# Reshaping a minibinder against MalK

The binder covers a patch where helices and adjoining loops present aromatic and aliphatic side chains among charged ones. This surface belongs to MalK, the trehalose/maltose import ATP-binding protein from Methanomassiliicoccales.

Target sequence: MAELVIETDRLTRKFGEVVAVDGVSFSVSRGEIFGLLGPNGAGKSTLLKLLTGQLDATSGSCMVLGADPSVDPLAVKRGIGIVPEIESPPSFLTGREYLHFIGLVRDIKDIKARTEEWIERMDMKEVAAVPCKDLSKGTRQKLMVAAALIHEPPLVFLDEPFSGLDPRYQKRVREYLEGYLERGGTVFMCTHILEIAEKMCSRLAIIDRGRIVAMGEPGAICNSGETLDQAFIRLTERAVEKE

Starting 68-residue minibinder: MEAEKFIFNLFNNFGLANDGDPKDIKVAIEFFKEKLDEADDDDKERRKDFKQVIEALEELLKEKEEDQ

Modelled complex:
Amino acid sequence: MAELVIETDRLTRKFGEVVAVDGVSFSVSRGEIFGLLGPNGAGKSTLLKLLTGQLDATSGSCMVLGADPSVDPLAVKRGIGIVPEIESPPSFLTGREYLHFIGLVRDIKDIKARTEEWIERMDMKEVAAVPCKDLSKGTRQKLMVAAALIHEPPLVFLDEPFSGLDPRYQKRVREYLEGYLERGGTVFMCTHILEIAEKMCSRLAIIDRGRIVAMGEPGAICNSGETLDQAFIRLTERAVEKE
Amino acid sequence: MEAEKFIFNLFNNFGLANDGDPKDIKVAIEFFKEKLDEADDDDKERRKDFKQVIEALEELLKEKEEDQ
């Protein structure tokens, strides 16, 4: 079933004279991992904030889980999880306390059991009682992923979730997401790491300087004989040459 | 403030912020009050952080109820 969970039409966001997202149109189907690739500063985080209701559009339209986040941001925020690019778990809570708190605010059932399940899934048992300020960067990122998914939302946004992190962590998250998709979940993932996009995403969009410059299945974005890496360079360097 | 940054991120960036629902704010206040009660009297920094979060949440709750 090709039910759309995200749909945009010429979605635009300006900050003064800077057009951070410029006329972006795309859709995401239920049950897929959709990847947004682009260089740093290309508009990935701004687009994510527009889709999640953290930021209002300058123009254009957006529907997420059947609601316009500029009109009813609460309807969107209740149905999603977000892993922001920079992990920010509270420094004064332990990882266990943070997951329990999130579970409580999200009104999930069996909070203690779900918290321990995620601690085990992400291999955090030995550090779960350590204040977040004393955790490694990798462990704080694991915690942020768990916090985004503990309530089993129908849609999760992952902003650079694997950047600079252990391949074993990537594998654990990938394995969880496979089951999550089978249960009807949907993933929107921002990354600049092409290997991750190839491994995990069913469809991709490449964004550069606020515009989508290519979209489709990974193989469809590439010219004959071209790798995704080569296609990415071609599509983002082409825009520079047009100066 | 660490506490204010946490509240901003929690309610704005993680799908909890800006929902305007006093129920969620009250749940958060109750959680942190319980943690403050459980904290060792000797752990002054942790107790201070909990108190600051509770104060920020109570102010936010007051703000939301006045906007009704």

Nothing was measured in the lab: all structures and outcomes were computed predictions. Every swap was made in the binder, each time on the best design so far.

## 1. Positions 17 and 49

Isoleucine in place of Ala17 and glycine in place of Asp49 gave a better predicted binder. In the binder's loop, alanine had only grazed the target's Lys77, whereas isoleucine rested on its Val105, a good match of nonpolar side chains. Glycine, in helix 3, gave up most of the contact with target Phe92. The new packing plausibly helped, though the swaps were not separated. Both were carried forward.

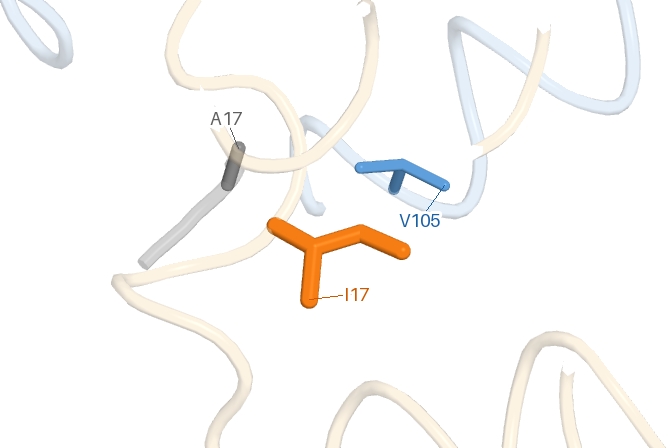
Isoleucine (orange) in place of Ala17 (gray) beside target Val105 (blue), with the old binder laid onto the new pose. The close-ups each come from a single predicted structure, whose polar contacts are dashed; some don't hold up in repeat predictions, and the text doesn't count them.

## 2. Positions 6 and 28

With tyrosine in place of Phe6 and phenylalanine in place of Ala28, the design was predicted to bind more tightly. From helix 2, alanine had reached only the target's Phe101; the ring also covered Leu104 and Val105. Position 6, in helix 1, lost its contacts, but the pose shifted and brought binder Leu10 and Phe11 onto target Pro90. Fuller coverage of the hydrophobic patch is a likely explanation. Both swaps were kept.

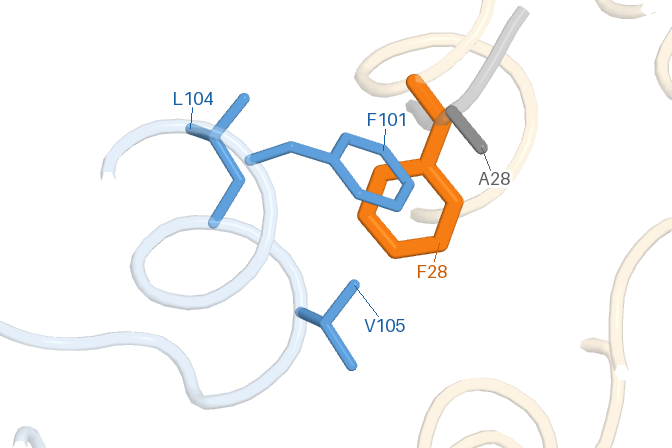
Phenylalanine in place of Ala28, with target Phe101, Leu104 and Val105.

## 3. Positions 46 and 50

Tyrosine in place of Arg46 and glutamate in place of Phe50 made a far poorer predicted binder. From helix 3, arginine had hydrogen-bonded to the target's Phe92 backbone and formed a salt bridge with its Glu97, while phenylalanine lay against target Phe92 and Leu93. No reliable pose emerged, perhaps because the salt bridge was removed just as a charge was pushed toward nonpolar surface.

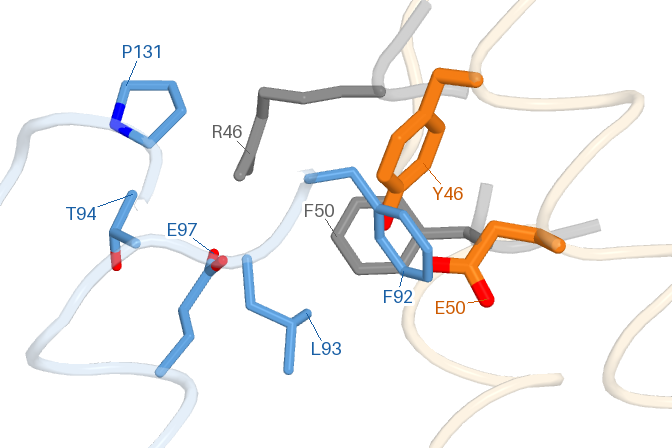
Tyrosine in place of Arg46 and glutamate in place of Phe50, with target Phe92, Leu93 and Glu97.

## 4. Positions 12 and 31

Methionine in place of Asn12, together with tyrosine in place of Phe31, was predicted to be deleterious. Tyrosine kept the ring's contacts with target His100, Phe101 and Leu104 and added a hydrogen bond to the Glu97 backbone. However, loop position 12 moved from the target's Glu87 to its Gln54, and binder Leu10 and Phe11 slid off target Pro90. That shift may have outweighed the new bond.

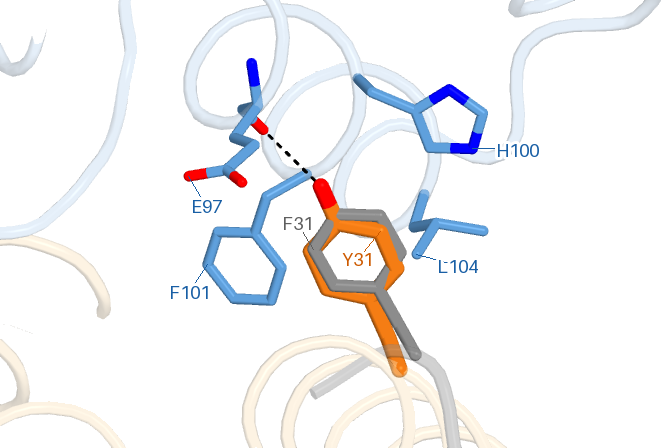
Tyrosine in place of Phe31, with target Glu97, His100, Phe101 and Leu104.

## 5. Positions 12, 13, 19 and 28

This design put valine in place of Asn12, leucine in place of Asn13, serine in place of Asp19 and methionine in place of Phe28, and was predicted to bind much more weakly. The three loop residues all found packing partners, but methionine missed target Leu104, and the altered pose pulled binder Phe11 away from target Pro90, Leu93 and Phe101. Loop contacts apparently could not replace the lost aromatic packing.

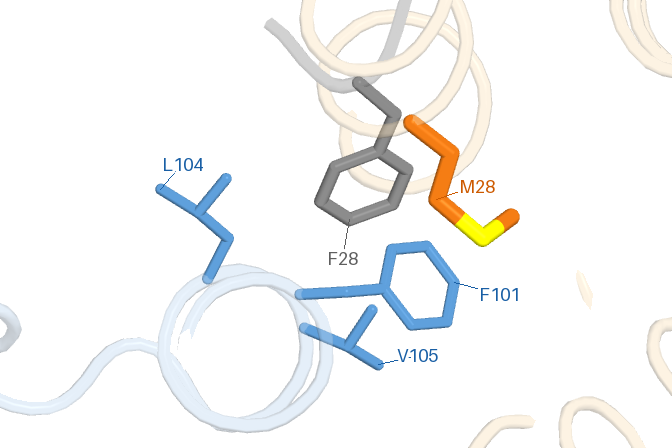
Methionine in place of Phe28, with target Phe101, Leu104 and Val105.

## 6. Positions 12 and 27

Methionine in place of Asn12 and glutamate in place of Val27 yielded a poorer predicted binder. Methionine's backbone hydrogen-bonded to target Lys77, and glutamate leaned on target Leu104, an awkward partner for a charge. Helix 1 again slipped, taking Leu10 and Phe11 off target Pro90. Design 4 shared both the methionine and the slip, which casts suspicion on that swap without isolating it.

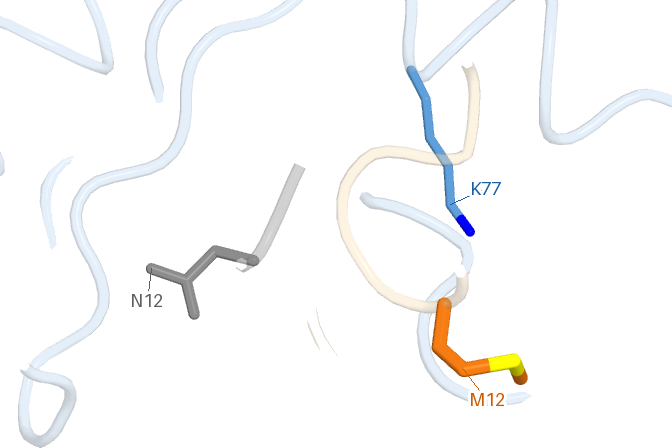
Methionine in place of Asn12 near target Lys77, with the old binder laid onto the new pose.

## 7. Positions 10, 14, 31 and 50

Arginine in place of both Leu10 and Phe14, leucine in place of Phe31 and proline in place of Phe50 were together predicted to be strongly deleterious. The binder could not be placed with confidence. Its Phe14 had lacked a steady contact, but the other three had covered target Pro90, Phe101 and Phe92, respectively. Lost hydrophobic packing probably mattered, and proline may also have distorted helix 3.

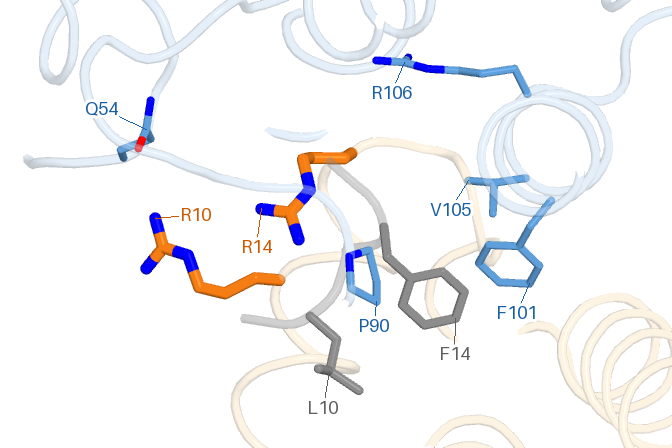
Arginine in place of Leu10 and Phe14, laid onto the earlier pose, with target Gln54, Pro90, Phe101, Val105 and Arg106.

## 8. Positions 31 and 50

With isoleucine in place of Phe31 and leucine in place of Phe50, predicted binding was far weaker. The rings had covered the target's His100, Phe101 and Leu104, and its Phe92 and Leu93; without them, no convincing pose was found. Both replacements are hydrophobic, so size or flat shape seems to matter at one or both sites.

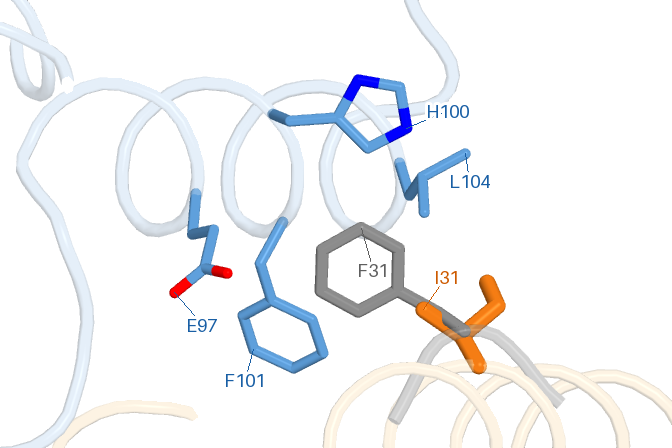
Isoleucine in place of Phe31, with target Glu97, His100, Phe101 and Leu104.

## 9. Positions 16 and 28

Lysine in place of Leu16 and leucine in place of Phe28 produced a poorer predicted binder. Loop position 16 moved from the target's Lys77 to its Val105, possibly to escape a like charge. Leucine reached the same three residues as the ring, but the binder settled differently, and its Phe11 left target Pro90 and Leu93.

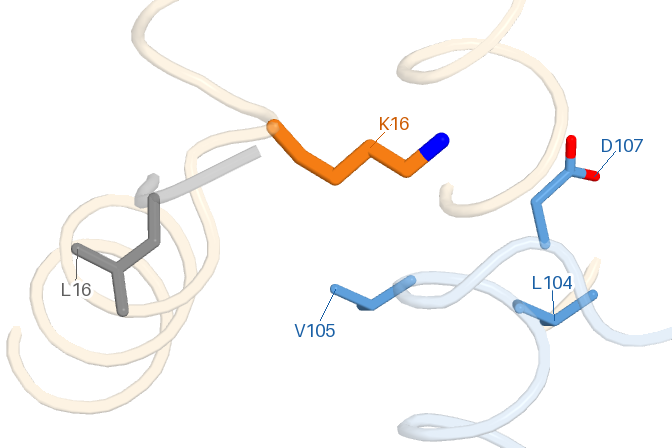
Lysine in place of Leu16 near target Leu104, Val105 and Asp107, with the old binder laid onto the new pose.

## 10. Positions 13, 14, 20 and 31

Glutamate in place of Asn13, tyrosine in place of both Phe14 and Phe31, and alanine in place of Gly20 were together predicted to be beneficial. The three loop positions had little contact before or after, so contacts do not explain any part they played. Binder Tyr31 retained its packing and hydrogen-bonded to the target's Glu97 backbone, as in design 4, but now helix 1 held its place on target Pro90. The bond may pay off when the pose is preserved. All four swaps entered the best design so far.

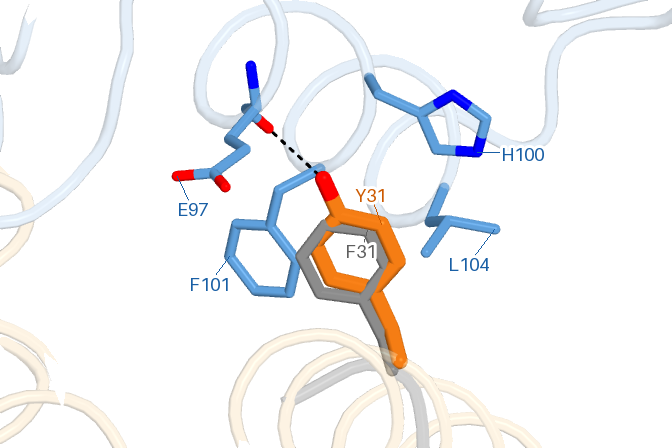
Tyrosine in place of Phe31, with target Glu97, His100, Phe101 and Leu104.

## 11. Positions 11 and 32

Methionine in place of Phe11 and tyrosine in place of Phe32 made a much poorer predicted binder. Position 11 lost the target's Pro90 and Phe101 and merely brushed its Ile102. Tyrosine kept target Phe101 but lost Leu93. Both swaps thinned the hydrophobic contact, and this hydroxyl, unlike that of Tyr31, found no hydrogen bond to the target.

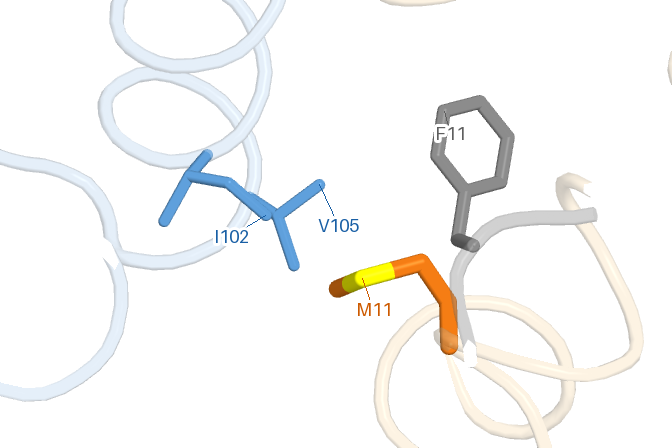
Methionine in place of Phe11 near target Ile102 and Val105, with the old binder laid onto the new pose.

## 12. Positions 6 and 15

Phenylalanine in place of Tyr6 and aspartate in place of Gly15 were predicted to be roughly neutral, and were not kept. Neither ring at position 6 made a lasting contact. The new aspartate formed a salt bridge with target Lys77, and binder Asp19 gained one with target Arg78. Such pairs may barely repay the cost of shedding water.

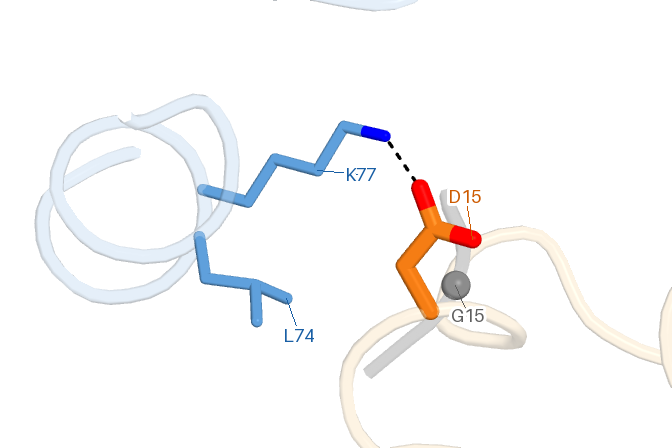
Aspartate in place of Gly15, with target Leu74 and Lys77.

## 13. Positions 11, 16, 28 and 46

A design with leucine in place of both Phe11 and Phe28, valine in place of Leu16 and methionine in place of Arg46 was predicted to bind far more weakly. It had no trustworthy pose. The swaps removed two rings from target Phe101, shortened a side chain spanning target Lys77, Arg78, Val105 and Arg106, and took away the charge paired with target Glu97. Any of these losses could have contributed.

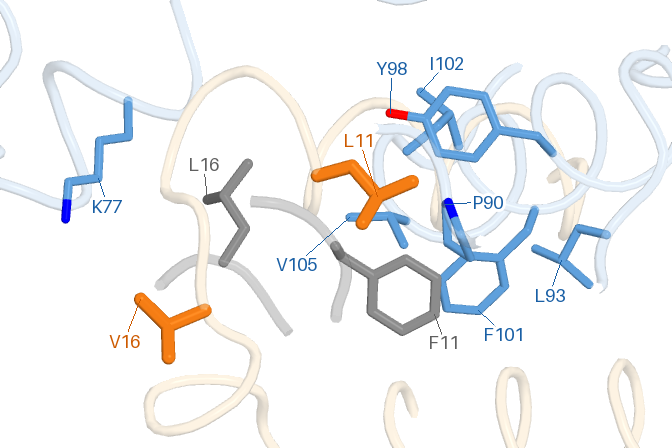
Leucine in place of Phe11 and valine in place of Leu16, laid onto the earlier pose, with target Lys77, Pro90, Phe101 and Val105.

## 14. Positions 11 and 31

Leucine in place of both Phe11 and Tyr31 was predicted to be highly deleterious. Position 11 held the target's Pro90 but lost its Phe101. Position 31 held target Phe101 and Leu104 but lost His100 and the Glu97 hydrogen bond. Leucine seems to lack the reach of these rings.

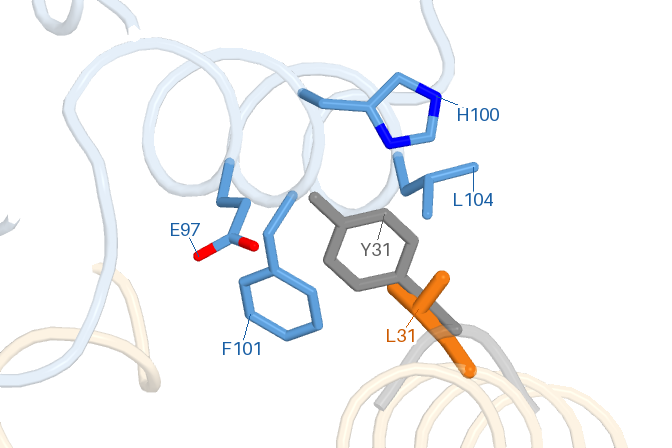
Leucine in place of Tyr31, with target Glu97, His100, Phe101 and Leu104.

## 15. Positions 17 and 32

Arginine in place of both Ile17 and Phe32 gave a far poorer predicted binder. Isoleucine had sat against target Phe101 and Val105, and phenylalanine against target Leu93 and Phe101. The new pose was uncertain, presumably because this nonpolar surface offers buried charges no partner.

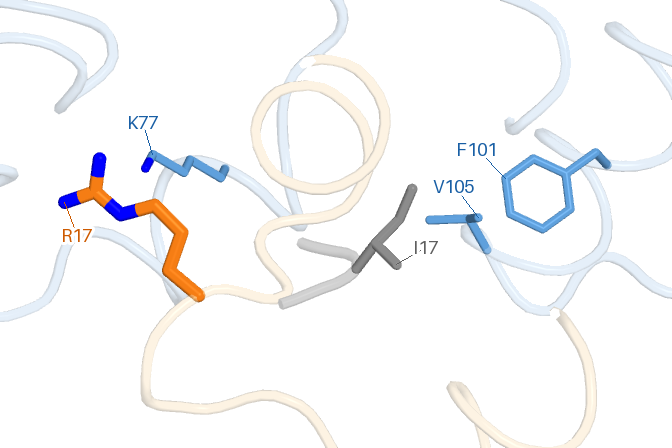
Arginine in place of Ile17, laid onto the earlier pose, with target Lys77, Phe101 and Val105.

## What this surface asks of a binder

Design 10 was the best overall, a far better predicted binder than the start, with a confidently modelled interface. It combined the swaps of designs 1, 2 and 10.

Final sequence: MEAEKYIFNLFNEYGLINDADPKDIKVFIEYFKEKLDEADDDDKERRKGFKQVIEALEELLKEKEEDQ

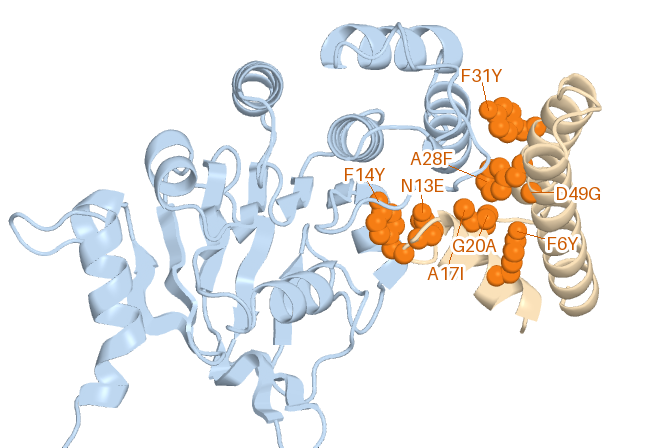
The final complex, with the target pale blue, the binder pale orange and side chains that differ from the start as orange spheres.

The predictions favor aromatic rings around the target's Phe101, supplied by binder Phe11, Phe28, Tyr31 and Phe32, with the tyrosine also bonding to the target's Glu97 backbone. Nonpolar side chains extend this cluster: binder Leu10 on target Pro90, binder Leu16 and Ile17 on target Val105, and binder Phe50 and Val53 on target Phe92. Among the charged residues, binder Arg46 pairs with target Glu97, and binder Glu45 with target Lys133.

Because the swaps came in groups, each position's share remains an inference. Taken together, the predictions argue against trading these rings for aliphatic side chains, putting charges on the hydrophobic patch, or counting on extra loop salt bridges. They favor adding contacts while keeping the binder's Leu10 and Phe11 seated on the target's Pro90.